# Mutating a minibinder against methylenetetrahydrofolate reductase

The target is methylenetetrahydrofolate reductase from a Planctomycetota bacterium, possibly just one domain of it.

Target sequence: MFDPEALLRFLDEIGEIPIPVIAGIWPLASFRNATFLKNEVPGVVIPDAIMQRMEAAKTREDQLKTGIEIARESVERVRERVAGIQVSAPFGKVEIALGVIEG

Starting binder: GVSILVFFDKKDVERFLREVVRFSNLTVGELDEDLYIVLQLRVGNRTVYFSTEEQIEELLEELEAEGDPEDEDAIEALRAVLRFVRRRRRRR

The predicted pose of the binder on its target:
């Protein structure tokens, strides 16, 4: 999930249903990683503003920091509307996923 | 791979463990005082769930003793989670 507003609209449309929703959070590791997900993975929607933020980061370290920040923002946007979140850690880099939940 | 599941209410983690994991006697542990964290780890074709530091330590010891090179990524992930949990407890 890279568009928390789309999730919130969906939750508004279905109303007060006692079904636990777990939101998927995928921290972007780099601009190349974001480009791959946007173009090659069916059903993935990454807003242009997110792509622009990832592209503007100059170094690999800054891109990773930006990706974690975007993920943290998504968590804060939805945390009061969902039962939980699932944070993925591509390539076994679990410290990236832990960084999302640490703040 | 490793996924971290975070729940914001104890009833929701208990529902998840009962309905999705289907273990009626799995005890909910707390890896963090403010959040209900469940680790989801895939080892080969199996999915394993952990909610306590002791469970993580036990699996880590088993994988290290077996020495299977396919488990290297899981071992690194488990070590990283242990460091995280221990750091947070020391801040208290």

All structures and binding effects here are predictions from modelled interfaces, not measurements.

## Step 1: Leu5Val and Phe7Asp

Both mutations sit in the binder's first strand. The parent sequence (the best design so far, here the starting binder) has no reliable docking position, so neither old residue has assignable contacts. With the pair in place, predicted binding falls. The mutant does not dock convincingly either, leaving no contacts to explain the drop, and it is discarded.

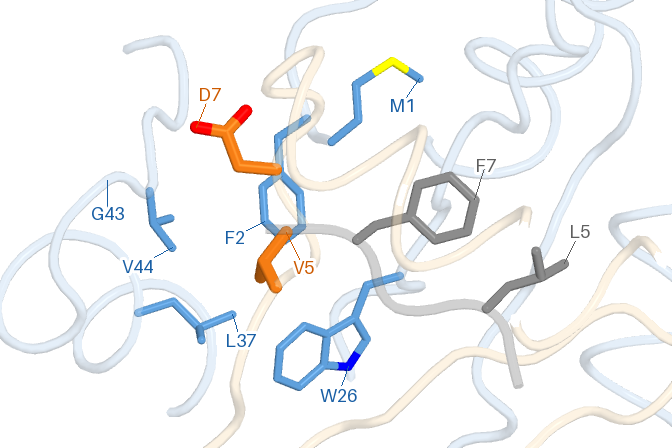
Leu5Val and Phe7Asp near target Trp26, Leu37 and Val44, with the old binder laid onto the new pose, old side chains gray, new ones orange and target residues blue. Throughout, dashed lines are the polar contacts of just the one model drawn; a bond that most other predictions lack is treated as absent in the text.

## Step 2: Phe8His and Val81Asp

Phe8 is in the loop after the first strand and Val81 in the third helix, both without known partners. The modelled effect is to weaken binding, so both are dropped. Docking stays uncertain. Two hydrophobic side chains become polar, which could cost packing within the binder or against the target.

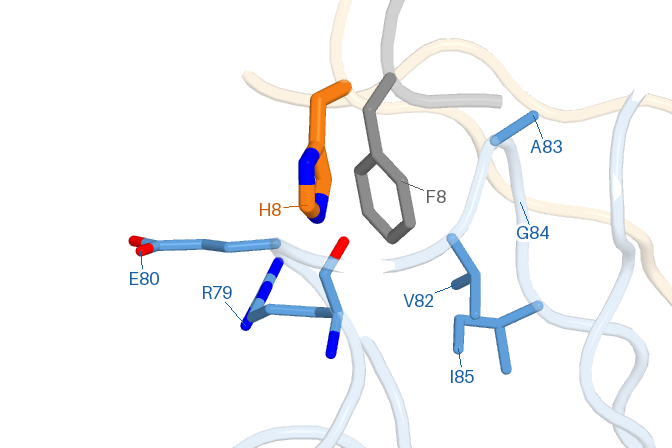
Phe8His beside target Arg79, Val82, Ala83 and Ile85.

## Step 3: Leu5Val, Phe7Tyr and Phe8Arg

These mutations shorten one strand residue, add a hydroxyl to another and put a charge in the loop, all on the undocked parent sequence. Our model suggests that they hinder recognition of the target. No trustworthy pose emerges to single out a culprit, and none is kept.

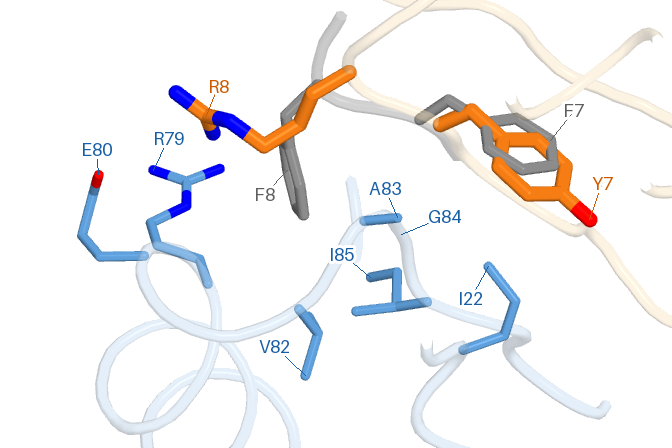
Phe8Arg and Phe7Tyr near target Ile22, Arg79, Val82 and Ile85.

## Step 4: Ser3Glu, Val6Ile and Phe8Met

The first strand gains a charge and a methyl group, and the loop trades a ring for a flexible chain. The old contacts are again unknown. Against the parent sequence, this is predicted to be a poorer binder and is set aside. Its placement is too uncertain to show why.

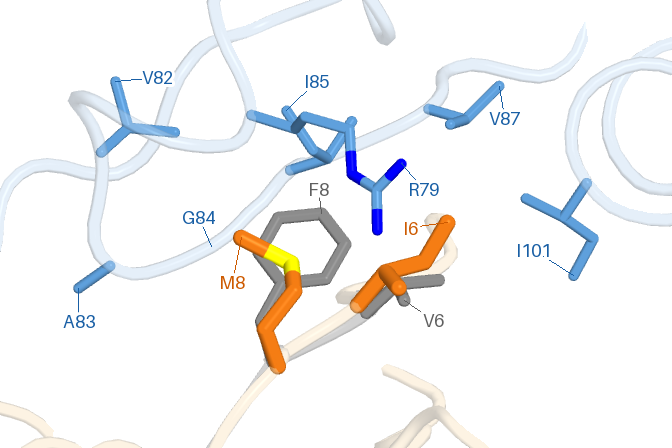
Phe8Met and Val6Ile near target Arg79, Ile85, Val87 and Ile101.

## Step 5: Ile4Ala and Phe8Leu

Two hydrophobic residues, neither with an established partner, become smaller. With these in place, computed binding falls, docking remains unresolved and the parent sequence stays. Every replacement of Phe8 has fared worse, hinting that its ring matters, although each came with other mutations.

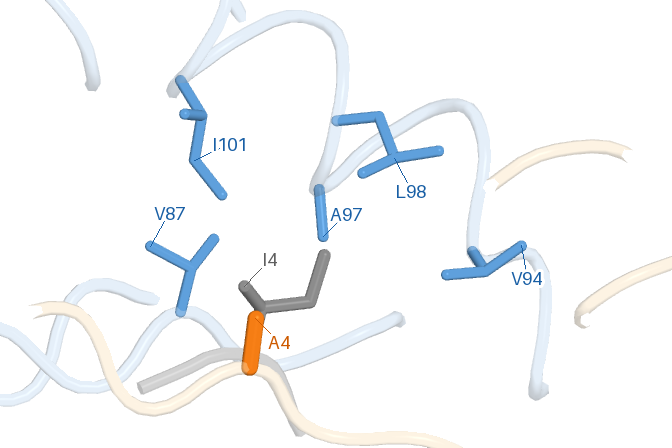
Ile4Ala near target Val87, Val94, Ala97 and Leu98.

## Step 6: Phe7Tyr and Ile37Leu

These conservative swaps fall in the first and second strands, where contacts are still undefined. Their predicted effect is to leave binding about as it is. The mutant does settle into a pose, with Tyr7 against target Ile22 and Leu37 making no lasting contact. That brings no clear advantage, so neither is kept.

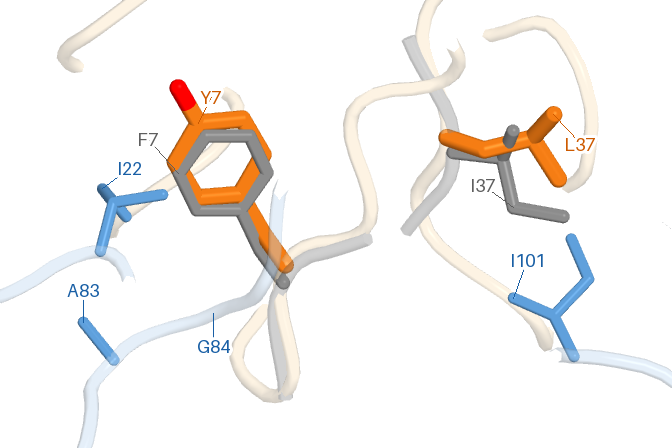
Phe7Tyr and Ile37Leu with target Ile22, Ala83, Gly84 and Ile101.

## Step 7: Arg22Pro

The binder's Arg22 is a loop residue with no assignable partner. Our model suggests that proline here enhances recognition of the target, and this becomes the parent sequence. The binder now docks in a defined way, yet Pro22 makes no steady contact. Proline restricts the backbone, so it may help indirectly by stiffening the loop.

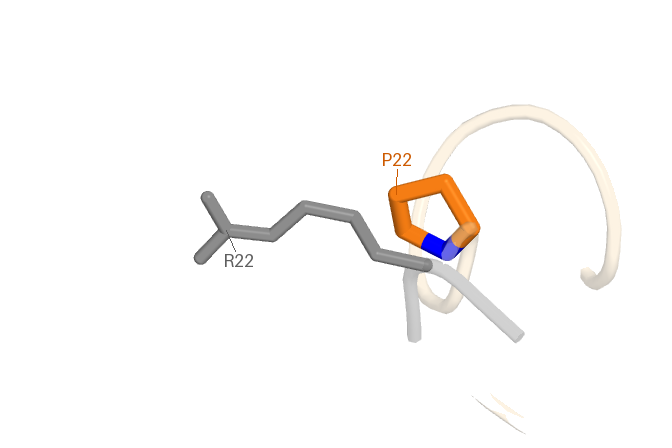
Arg22Pro, with no target residue close enough to draw.

## Step 8: Leu41Ile

Leu41, in the second strand, has no persistent target contact. Against the parent sequence, the mutant is predicted to be an essentially unchanged binder. Ile41 also stays off the interface, which probably explains why the swap matters little. Leucine stays.

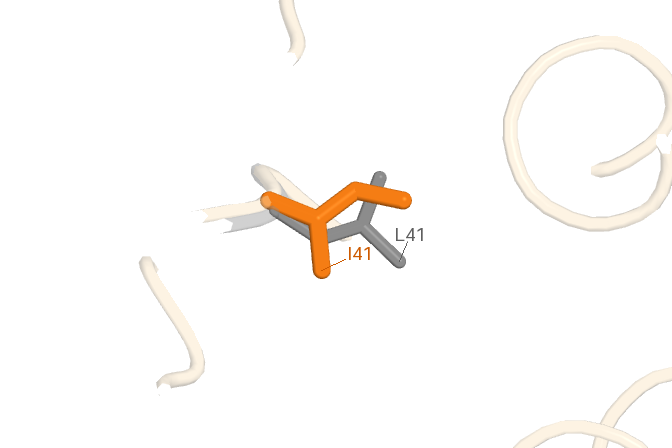
Leu41Ile, with no target residue within drawing range.

## Step 9: Leu5Tyr, Gln40Asn and Glu76Asp

Binder Leu5 packs against target Gln86, Gln40 hydrogen-bonds to that same residue, and Glu76 in the third helix has no steady partner. With all three mutations in place, predicted binding stays roughly level.

Tyr5 packs against target Ile22 and Gln86 and hydrogen-bonds to the latter. The shorter Asn40 loses its bond, and Asp76 stays out of contact. Gain and loss may cancel, and the set is not kept.

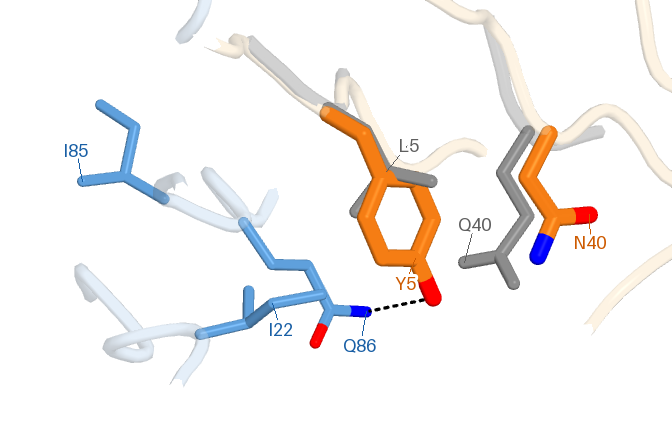
Leu5Tyr and Gln40Asn around target Ile22, Ile85 and Gln86.

## Step 10: Leu5Asp, Asp12Ala and Phe84Ile

Binder Leu5 rests on target Gln86, and Asp12 in the first helix on target Ala83. Phe84 in the third helix covers target Leu98, Ile101 and Glu102. The modelled effect is to weaken binding sharply, and the mutant is discarded.

The defined pose disappears. Aspartate is a poor strand former and isoleucine covers less surface than phenylalanine, so either could contribute, as could losing Asp12.

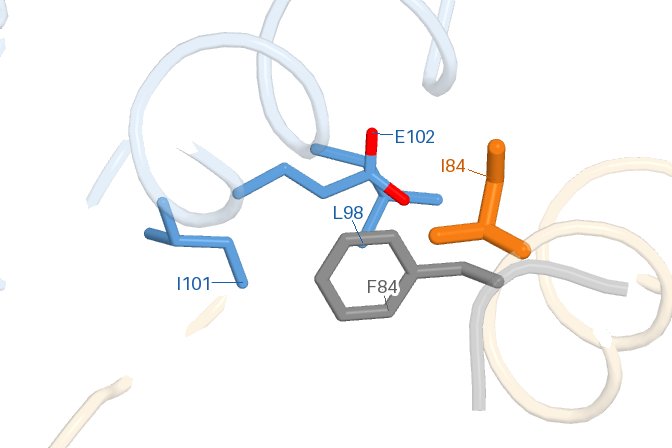
Phe84Ile beside target Leu98, Ile101 and Glu102.

## Step 11: Ile4Leu and Val6Ala

Binder Ile4 and Val6 pair with a target strand through backbone hydrogen bonds to Val87 and Ile85, respectively. Ile4 also packs against target Ala97 and Leu98, and Val6 against Ile85 and Ile101. Our model suggests that the mutations severely hinder recognition, so the parent sequence stays.

Reliable docking is lost again. Both old residues are beta-branched, a shape that favors strands, so replacing them plausibly loosens the pairing along with the hydrophobic packing. Their separate shares are unknown.

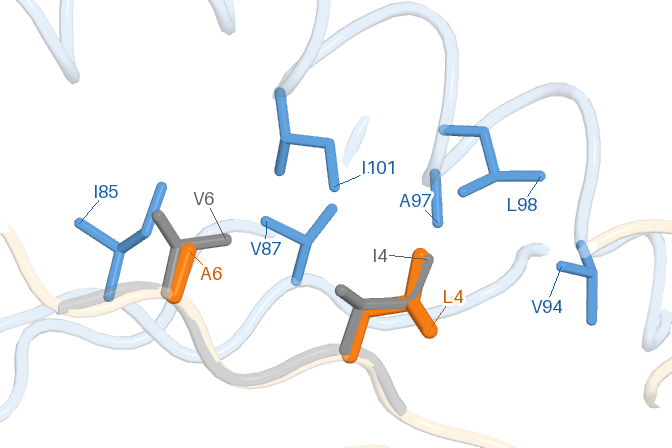
Ile4Leu and Val6Ala facing target Ile85, Val87, Leu98 and Ile101.

## Step 12: Leu35Arg, Gln40Glu and Asp73Glu

The binder's loop residue Leu35 only grazes target Ile101, Gln40 hydrogen-bonds to target Gln86, and Asp73 in the third helix has no stable contact. Against the parent sequence, this is predicted to be a better binder, and all three carry forward.

Arg35 hydrogen-bonds to the backbone of target Ile101, Glu40 keeps the Gln86 bond, and Glu73 stays clear. Arginine's long reach to a backbone oxygen is a plausible source of the gain, though it is not tested alone.

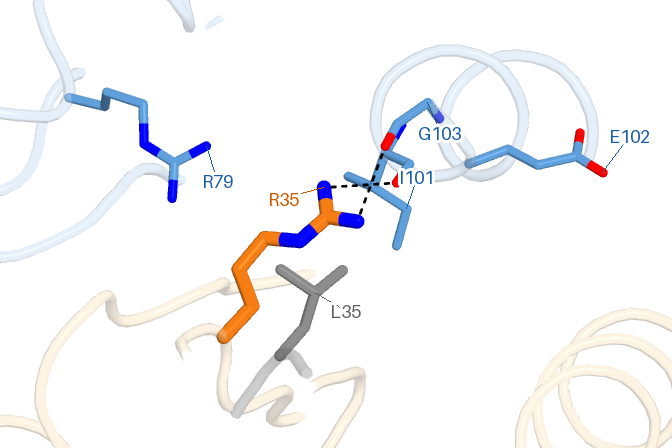
Leu35Arg near target Arg79, Ile101, Glu102 and Gly103.

## Step 13: Ser3Gln and Arg42Lys

Binder Ser3 packs against and hydrogen-bonds to target Gln86, while Arg42 in the second strand has no steady partner. With both mutations in place, computed binding stays about level.

Gln3 keeps the bond but not the packing, and Lys42 remains unengaged. Binder Ile4 also loses target Ala97, and Glu40 its bond to Gln86, suggesting these contacts are not critical. Neither mutation is kept.

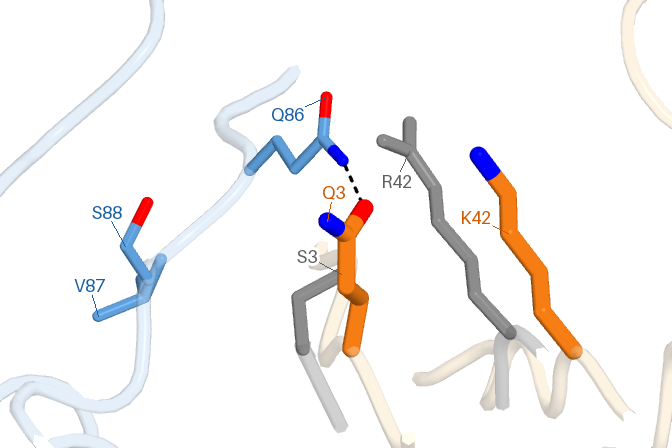
Ser3Gln and Arg42Lys with target Gln86, Val87 and Ser88.

## Step 14: Leu5Phe and Ala80Ile

Binder Leu5 lies against target Gln86, and Ala80 in the third helix against target Glu95. The predicted effect is to strengthen binding, and both join the parent sequence.

Phe5 adds a contact with target Ile22. Ile80 adds target Val94, which binder Val81 now reaches too, while Glu40 loses its Gln86 bond. Broader hydrophobic coverage is the likely benefit. Tyr5 also reached Ile22 without a net gain, so the ring alone may not explain it.

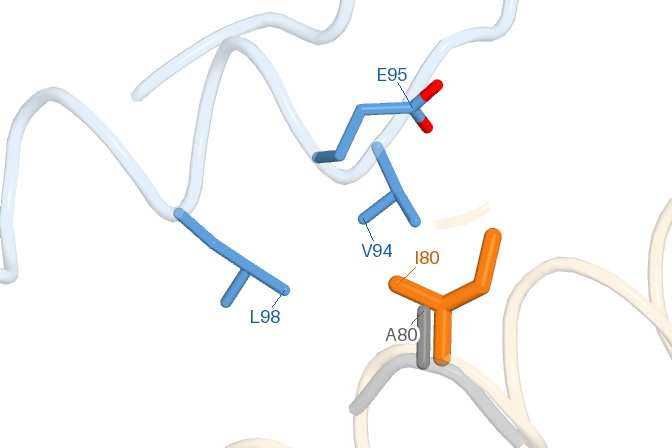
Ala80Ile beside target Val94, Glu95 and Leu98.

## Step 15: Arg42Glu and Arg88Glu

Binder Arg42 has no lasting contact, while Arg88 in the third helix hydrogen-bonds to the backbone of target Glu102. Our model suggests that the two charge reversals enhance recognition, and both are kept.

Glu42 brushes target Phe91, and Glu88 packs against target Glu102 and bonds to the Gly103 backbone. Binder Val2 gains a backbone bond to target Ala89 and packing on Phe91, and Ser3 bonds to target Ser88. Three packing contacts go: binder Phe5 with Ile22, Leu31 with Ile101, and Val81 with Val94. Since Glu88 sits beside a like charge, the gain may come from the longer strand pairing.

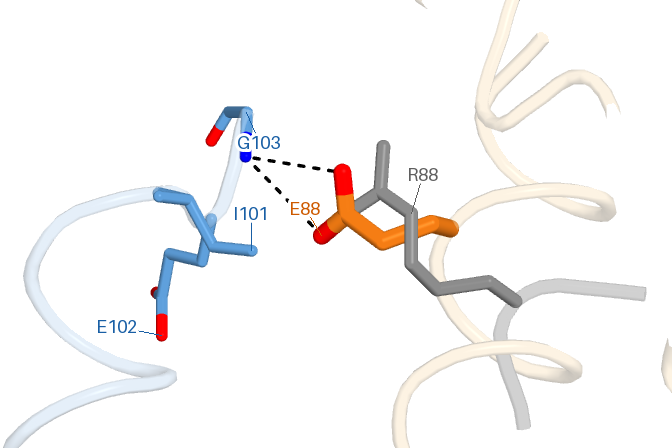
Arg88Glu beside target Ile101, Glu102 and Gly103.

## Step 16: Val85Leu

The binder's Val85, in the third helix, makes no steady target contact. Against the parent sequence, the mutant is predicted to be a better binder and is kept. Leu85 does not engage the target either, so contacts do not explain this. Leucine suits helices better than valine and may steady neighboring Phe84.

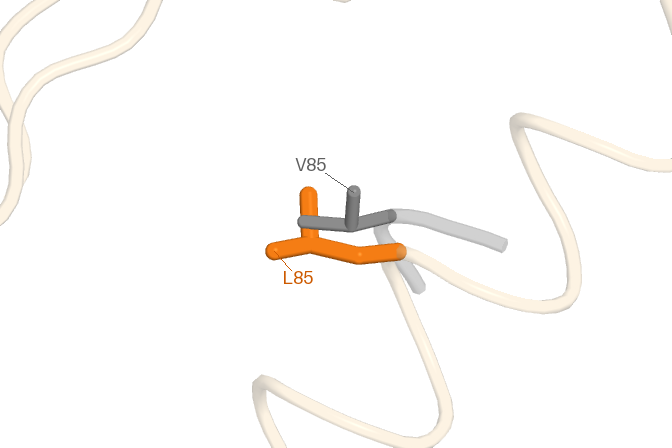
Val85Leu, with no target residue near enough to show.

## What this target wants

The best design comes from step 16. It has a well-defined modelled interface and is predicted to bind far better than the start.

Final binder: GVSIFVFFDKKDVERFLREVVPFSNLTVGELDEDRYIVLELEVGNRTVYFSTEEQIEELLEELEAEGDPEDEEAIEALRIVLRFLRRERRRR

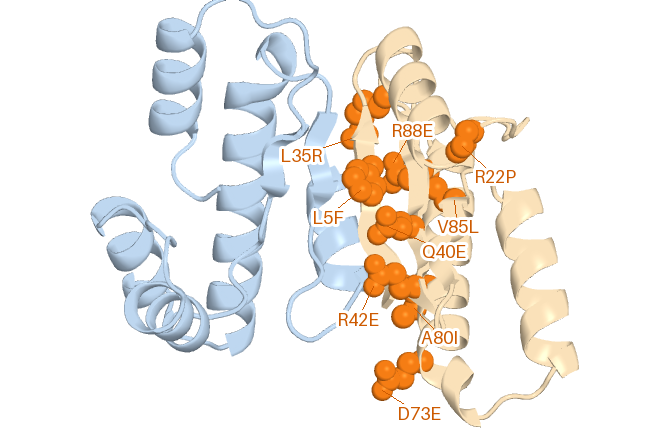
The whole final complex, with the target pale blue, the binder pale orange and side chains that differ from the start as orange spheres.

The predictions favor a binder strand that pairs with target Ile85 and Val87, with beta-branched hydrophobic residues at binder positions 4 and 6 packing toward target Ala97, Leu98 and Ile101. Around them, binder Val2 meets target Val94, Phe5 meets Gln86, and Phe7 and Phe16 meet Ile22. Binder Phe8 contacts target Arg79, Val82, Gly84 and Ile85 and makes a backbone bond to Ala83, so an aromatic ring looks worth keeping there.

The binder's third helix is favored with bulky hydrophobic residues: Ile80 on target Val94 and Glu95, and Phe84 on Leu98, Ile101 and Glu102. At the rim, long polar side chains reach the target backbone, with binder Arg35 bonding to Ile101, and Glu88 and Arg91 to Gly103. Away from the interface, binder Pro22 and Leu85 each help on their own, perhaps by supporting the fold.

The predictions argue against shrinking the hydrophobic residues at binder positions 4, 6, 8 and 84, or putting aspartate at 5 or 7, although all of that evidence comes from combined mutations.